A lone arginine sits on a loop of the target, a bacterial DUF3303 domain-containing protein, between a helix and a run of strands lined with aromatic residues. The binder approaching this site is a 115-residue nanobody. Every structure and binding effect described here is computed, and none is measured.

Target sequence: MKYMIIERYRPGRVKEIYERFDAKGRMMPEGVKYIGSWINTDVTVCYQLMESDSEEKLQEWIRCWSDLVDFEIVPVISSATARGKVFTK

Starting nanobody: EVQLVESGGGLVQTGDSLRLSCAASGSDVGTLIMAWFRQAPGKQRELVARVIRGGRTQYADFAKVRFTISRDTAKQTVYLQMSSLRPEDTAVYYCAVQTLHGDYWGQGTQVTVSS

Folding the sequences together gives this model.
Amino acid sequence: MKYMIIERYRPGRVKEIYERFDAKGRMMPEGVKYIGSWINTDVTVCYQLMESDSEEKLQEWIRCWSDLVDFEIVPVISSATARGKVFTK
Amino acid sequence: EVQLVESGGGLVQTGDSLRLSCAASGSDVGTLIMAWFRQAPGKQRELVARVIRGGRTQYADFAKVRFTISRDTAKQTVYLQMSSLRPEDTAVYYCAVQTLHGDYWGQGTQVTVSS
């Protein structure tokens, strides 16, 4: 399933986030895939598209970063899937 | 924007060695994570090796013994030295720069290992 992850960088922690990434990468566990991400112009909120076998595996990944980042997990679907939901009722 | 140019691929025999090069250019390519991936026909792209900040290296299990990644930070170039090549190493090898907010890919270089 695809998820849009809203990552809100905790105030004053942005350099630590970059340093941890430089040292360890994304630290994705098995079953979690990075698709892409974009940062807002203030470098405070990252919008990251991911795919995961389960929300439990996604939470495992989140714990690697939750000391620096506050997370919101939003399940997302394609436009074609959304159209199907709209027009099958 | 980062631009990546791979070179050094080709047709080799089982047991041969081959050195791949990847030059990175563009604004602000600094101390980014650089990596080699490969994709064999019908398979998913897989990590081979990466160089992270401070020059530390990470390897896939299949690469730990036979492949060596290195980086020339002044030239923003990463190398993959491959030795004891086998037919199963046949793949397109891709250079990548990995950043916190996205990955950048080269066009790939073909490595073909014949028996």

Numbering runs sequentially along each chain, without an antibody scheme. That arginine is the target's Arg26, and the starting binder holds it with a salt bridge from Asp103 and a backbone hydrogen bond from Thr99. Between those two, the binder's CDR3 reaches the target's helix and strands, while CDR1 and CDR2 meet the helix around Phe21 to Ala23. All changes are made in the binder, and each variant is compared with the baseline, the best design up to that point.

## Variant 1: G102D and D103Y

In CDR3, Gly102 makes a backbone hydrogen bond to target Tyr34, and Asp103 pairs with target Arg26. Predicted binding is greatly reduced. No reliable pose emerges, but moving the acid along by one position plausibly breaks the salt bridge and crowds the glycine's space.

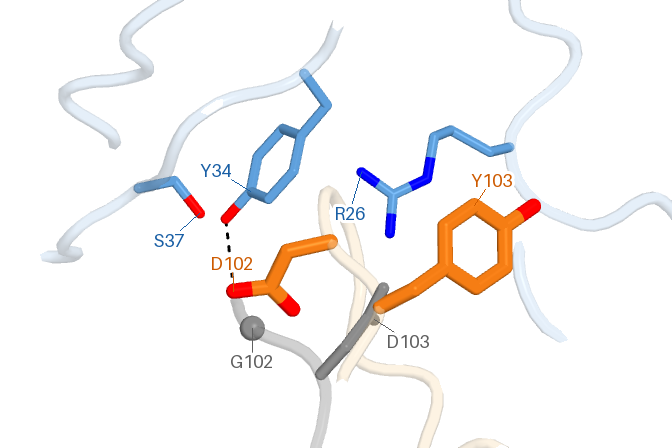
G102D and D103Y near target Arg26, Tyr34 and Ser37, with old side chains gray, new ones orange and target residues blue. Throughout, dashed lines are the polar contacts of just the one model drawn; the text counts only contacts that most of the models share.

## Variant 2: Q98V and H101Y

Gln98 only grazes target Phe21, whereas its CDR3 neighbor His101 lies against target Tyr9, Tyr18, Ile39 and Cys46 and hydrogen-bonds to Tyr18. The variant scores far below the baseline. Its placement is uncertain. Tyrosine may be too long for the histidine's niche, though the valine could also contribute.

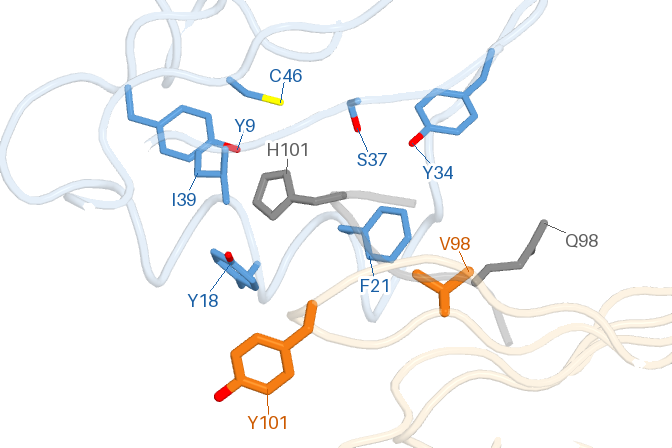
H101Y and Q98V laid onto the earlier pose, among target Tyr9, Tyr18, Phe21, Ile39 and Cys46.

## Variant 3: L100N and D103Y

Leu100 in CDR3 rests on target Ile17, Tyr18 and Phe21, its backbone bonded to Ser37, and Asp103 supplies the Arg26 salt bridge. The pair is predicted to be strongly deleterious. The complex cannot be modelled with confidence, perhaps because a polar amide suits the greasy patch poorly and the charge pair is gone too.

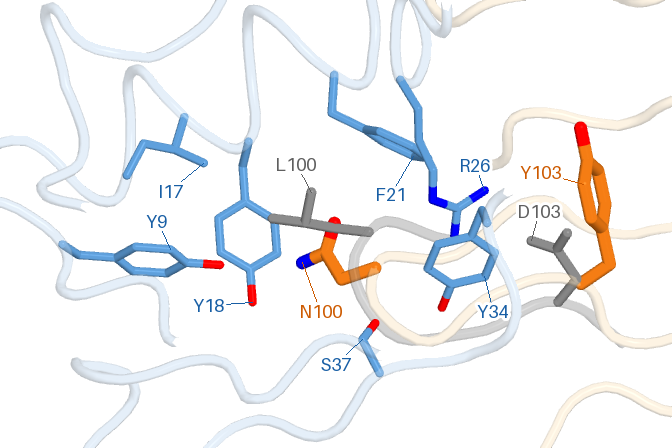
L100N and D103Y laid onto the earlier pose, with target Ile17, Tyr18, Phe21 and Arg26.

## Variant 4: G102N and D103G

These changes replace the glycine bonded to target Tyr34 and the aspartate paired with target Arg26. The result is inferior by the score. There is no dependable pose to inspect, but glycine cannot form a salt bridge, and asparagine may restrict the loop's backbone.

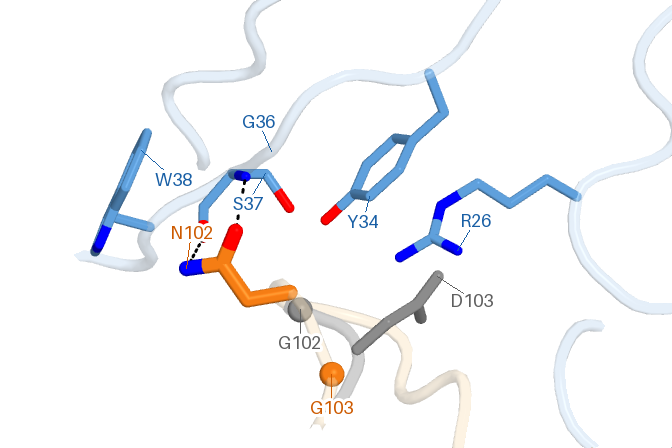
G102N and D103G beside target Arg26, Tyr34 and Ser37.

## Variant 5: I33H and R53K

Ile33 in CDR1 leans on target Phe21, and Arg53 in CDR2 lies against target Asp22 in a salt bridge. Predicted binding is improved, and both changes enter the baseline.

His33 keeps the Phe21 contact, reaches Asp22 and hydrogen-bonds to the Phe21 backbone, while Lys53 preserves the salt bridge. A ring that both packs and hydrogen-bonds seems suited to a helix end, where backbone carbonyls are often free, though the two changes are not tested separately.

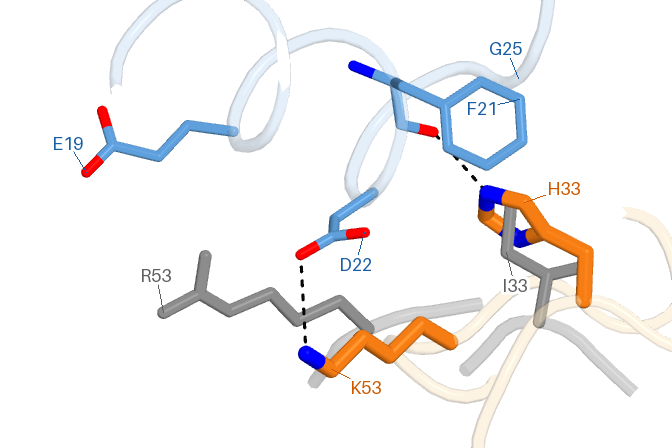
I33H and R53K near target Phe21, Asp22 and Gly25.

## Variant 6: H33Y and I52P

His33 has the contacts just described, and Ile52 in CDR2 now only brushes target Asp22 and Ala23. This design scores below the baseline. Tyr33 touches target Phe21, Asp22 and Gly25 but lacks the backbone hydrogen bond, Pro52 hardly reaches Asp22, and the binder's Lys53 loses its salt bridge. The extra packing apparently cannot repay those polar losses.

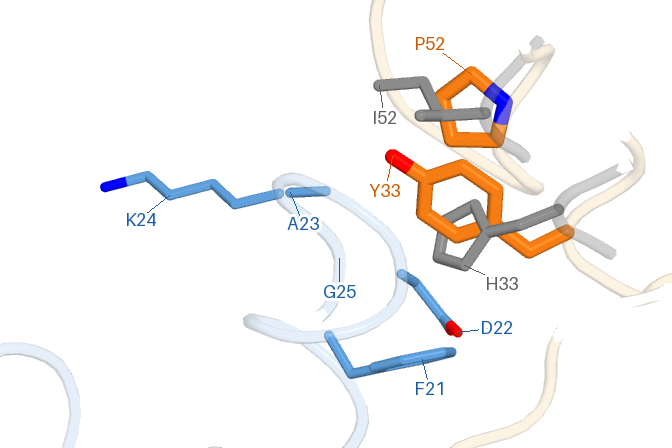
H33Y and I52P along target Phe21 to Gly25.

## Variant 7: I52L and L100E

Ile52 has little hold on target Asp22 and Ala23, while Leu100 covers target Tyr18 and Phe21 and bonds to Ser37 through its backbone. By the score, the variant is far inferior. No trustworthy pose results. Burying a carboxylate against aromatic rings is the likelier problem, since the other change merely rearranges a hydrocarbon side chain.

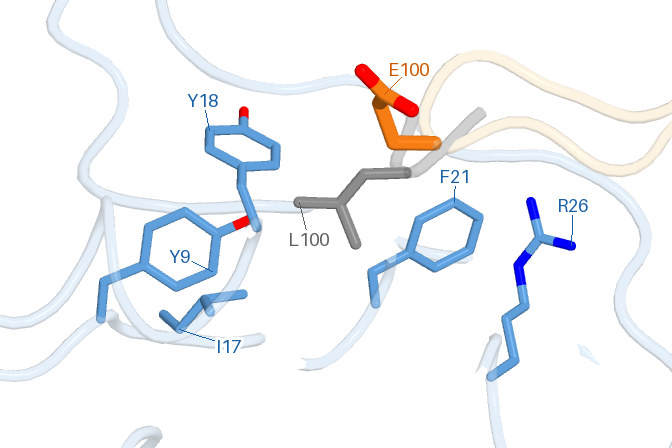
L100E among target Ile17, Tyr18 and Phe21.

## Variant 8: R56L and L100F

In this baseline, Arg56 of CDR2 hydrogen-bonds to the backbone of target Ala23, and Leu100 sits on target Tyr18 and Phe21. Predicted binding is sharply reduced, with no settled pose. A leucine side chain cannot donate the arginine's hydrogen bond, and phenylalanine, although hydrophobic, may be the wrong shape for position 100.

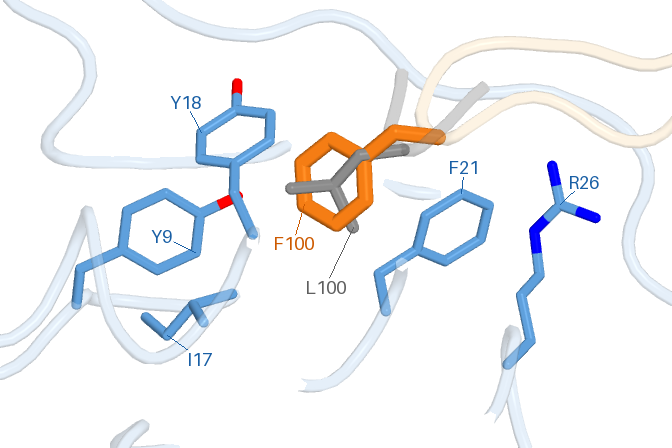
L100F facing target Tyr9, Ile17, Tyr18 and Phe21.

## Variant 9: I52L and T99Y

Ile52 skims target Asp22 and Ala23, and Thr99 in CDR3 makes a backbone hydrogen bond to target Arg26. Together the changes are predicted to be strongly beneficial, and both are carried forward.

Leu52 now packs against target Lys24, perhaps because branching farther from the backbone lets it reach the lysine's hydrocarbon stem. Tyr99 keeps the same backbone bond, so the contacts do not explain whatever its ring adds. Neither change can take the credit alone.

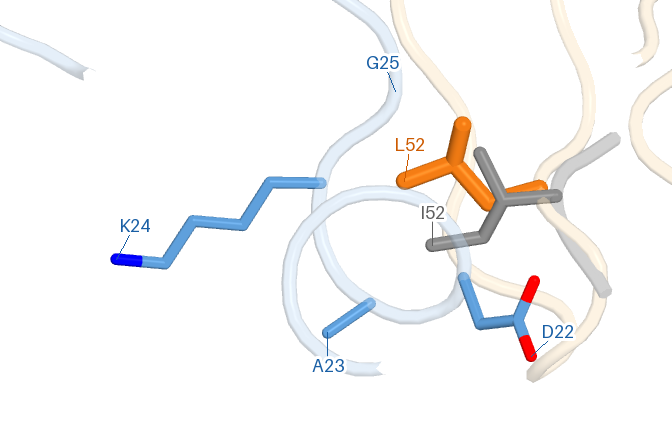
I52L beside target Asp22, Ala23 and Lys24.

## Variant 10: L52R and D103N

Leu52 rests on target Lys24, and Asp103 now touches target Tyr34 as well as pairing with Arg26. The variant falls far below the baseline in score. Arg52 still contacts Lys24 and bonds to the backbones of Ala23 and Lys24, but the binder's Arg56 loses its own Ala23 bond. Asn103 offers Arg26 only a hydrogen bond, which suggests that the missing charge matters.

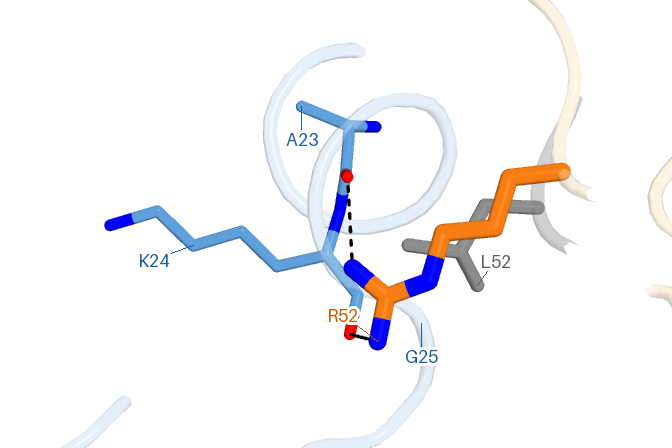
L52R next to target Ala23, Lys24 and Gly25.

## Variant 11: L52F and L100Y

The two leucines pack on the target, Leu52 on Lys24 and Leu100 on Tyr18 and Phe21. Replacing them is predicted to be highly deleterious.

Yet the new rings touch more of the target. Phe52 adds Gly25, and Tyr100 adds Tyr9, Ile17, a hydrogen bond to Glu7 and a backbone bond to Ser37. The binder's Arg56 does lose its Ala23 bond, so the bulk may displace CDR2, but the contacts hardly account for so large a drop.

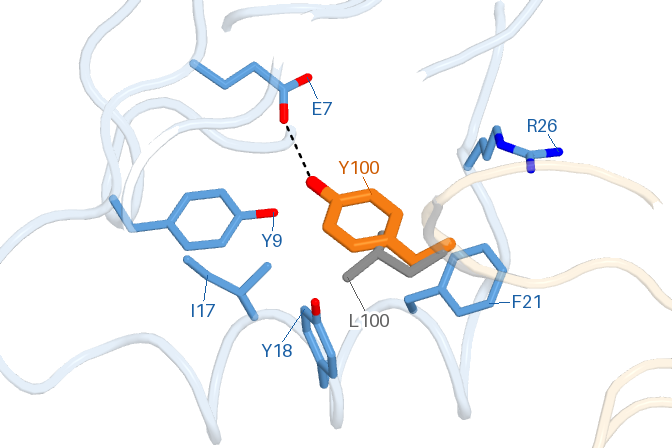
L100Y with target Glu7, Tyr9, Ile17, Tyr18 and Phe21.

## Variant 12: K53R and D103W

Both old residues form salt bridges, Lys53 with target Asp22 and Asp103 with target Arg26. Predicted binding is much reduced, and the pose is unresolved. Arginine at 53 pairs with Asp22 in the starting design, so suspicion falls mainly on the bulky, uncharged tryptophan.

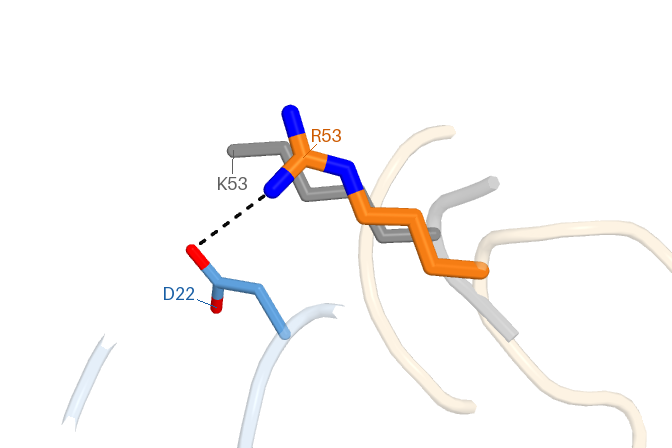
K53R opposite target Asp22.

## Variant 13: L52V and Y99I

Leu52 contacts target Lys24, and the Tyr99 backbone bonds to target Arg26. The variant proves markedly inferior by the score. Val52 only grazes Asp22 and Ala23, and the binder's Arg56 lets go of Ala23. Ile99 keeps the Arg26 bond and Gly102 gains one, evidently without compensating. Valine is probably too short to reach Lys24.

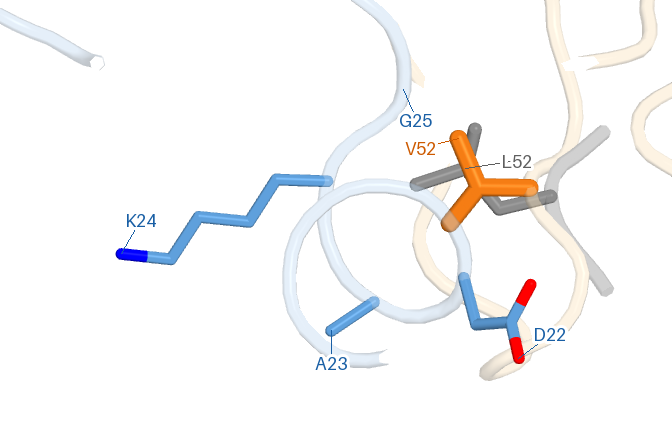
L52V near target Asp22, Ala23 and Lys24.

## Variant 14: L100A and D103Y

Leu100 covers target Tyr18 and Phe21, while Asp103 engages target Arg26 and Tyr34. This combination scores far below the baseline and yields no convincing pose. Alanine would leave the aromatic patch largely uncovered, and tyrosine would leave the arginine without its acid.

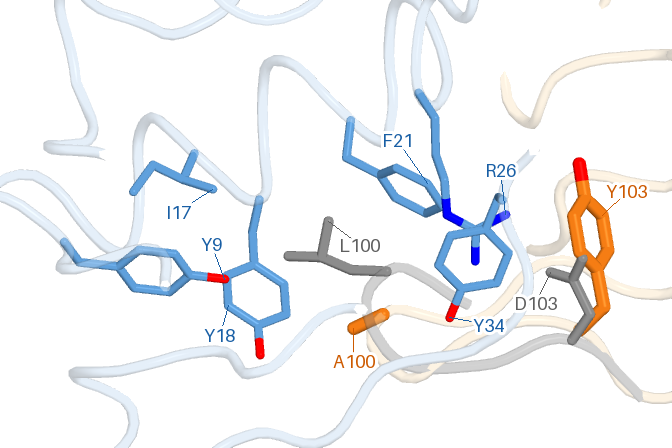
L100A and D103Y laid onto the earlier pose, with target Tyr18, Phe21, Arg26 and Tyr34.

## Variant 15: R56S and Y99I

Arg56 bonds to the backbone of target Ala23, and Tyr99 uses its own backbone to hold target Arg26. The changes are predicted to be deleterious. Ser56 makes no lasting contact, presumably for lack of reach, while Ile99 and now Gly102 both bond to Arg26. The drop is smaller than when Y99I accompanies L52V, hinting that Leu52 is worth keeping.

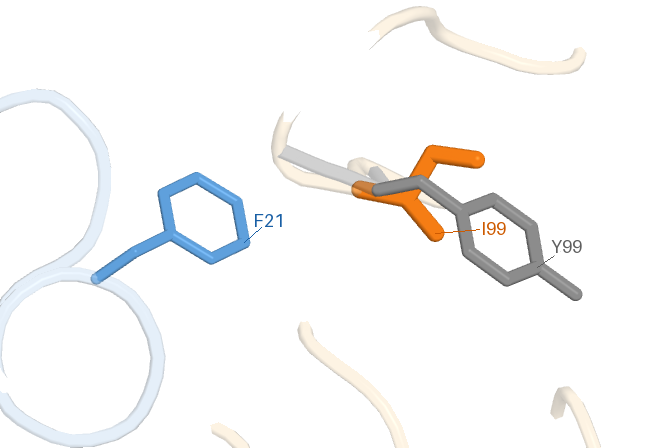
Y99I near target Phe21.

## Variant 16: L52I and Y99V

Here the Lys24 packing of Leu52 and the Arg26 backbone bond of Tyr99 are the target contacts concerned. Predicted binding is heavily reduced. Ile52 scarcely meets Ala23 and Lys24, and the binder's Arg56 loses its bond, although Val99 and Gly102 both bond to Arg26. Branching close to the backbone may fit position 52 poorly, but the loss of the tyrosine could matter too.

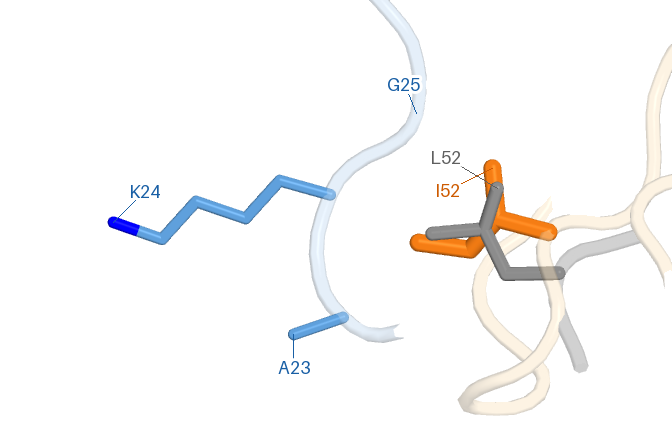
L52I beside target Ala23, Lys24 and Gly25.

## Variant 17: H33I and D103Y

His33 packs on target Phe21 and Asp22 and bonds to the Phe21 backbone, while Asp103 holds target Arg26 and touches Tyr34. The score places this variant far below the baseline.

Ile33 and Tyr103 retain the packing but lose the hydrogen bond and salt bridge, and the binder's Arg56 releases Ala23. CDR3 picks up other contacts: Gln98 with Phe21, the Leu100 backbone with Arg26, and His101 with Ser37. These seem a poor substitute for the original polar pairings.

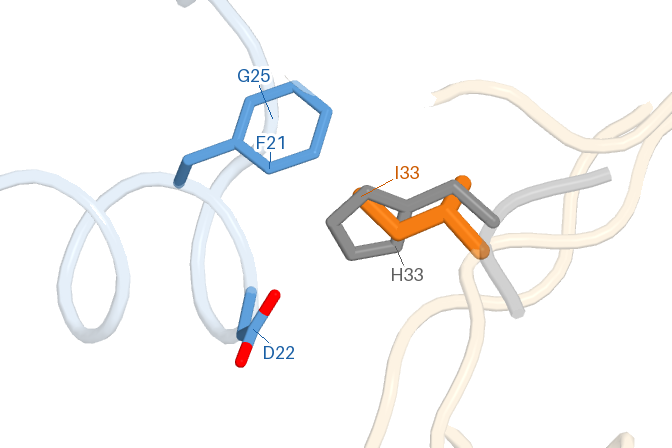
H33I against target Phe21, Asp22 and Gly25.

## The overall best design

Variant 9 is the best, carrying I33H, I52L, R53K and T99Y. It scores far above the start, and its interface is predicted with confidence.

Final sequence: EVQLVESGGGLVQTGDSLRLSCAASGSDVGTLHMAWFRQAPGKQRELVARVLKGGRTQYADFAKVRFTISRDTAKQTVYLQMSSLRPEDTAVYYCAVQYLHGDYWGQGTQVTVSS

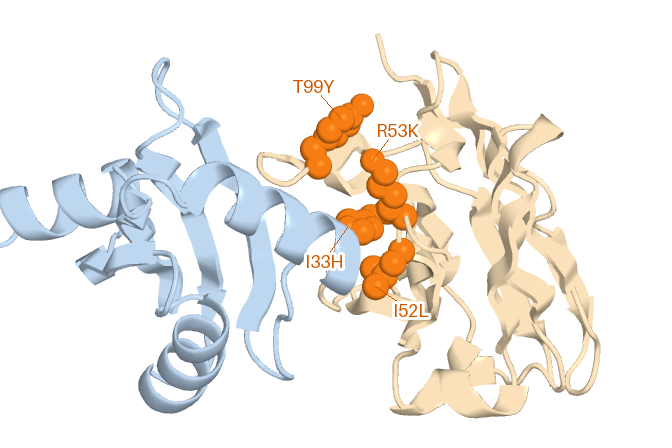
The whole final complex, with the target pale blue, the binder pale orange and the side chains that differ from the start as orange spheres.

## What this target wants

Because changes come in pairs, preferences at single positions are inferences. In CDR3, the predictions favor an aspartate at 103 opposite target Arg26 and a leucine at 100 on target Tyr18 and Phe21. They also favor keeping His101, which bonds to target Tyr9 and Tyr18 and packs on Ile39 and Cys46, and Gly102, whose backbone meets target Tyr34. Tyrosine is preferred at 99, although its only evident contact is through the backbone.

Along the target's helix, the predictions favor histidine at 33 for the Phe21 backbone, leucine at 52 for Lys24, a positive charge at 53 for Asp22, and a long hydrogen-bond donor like Arg56 for the Ala23 backbone. The framework's Gln44 also bonds to target Lys33, but is never varied.

The things to avoid, by these predictions, are removing the charge at 103, making 100 polar, tiny or aromatic, enlarging 101 or 102, and swapping Leu52 for shorter, beta-branched or bulkier residues. Extra contacts are not enough when they come at the expense of the existing salt bridges and backbone hydrogen bonds.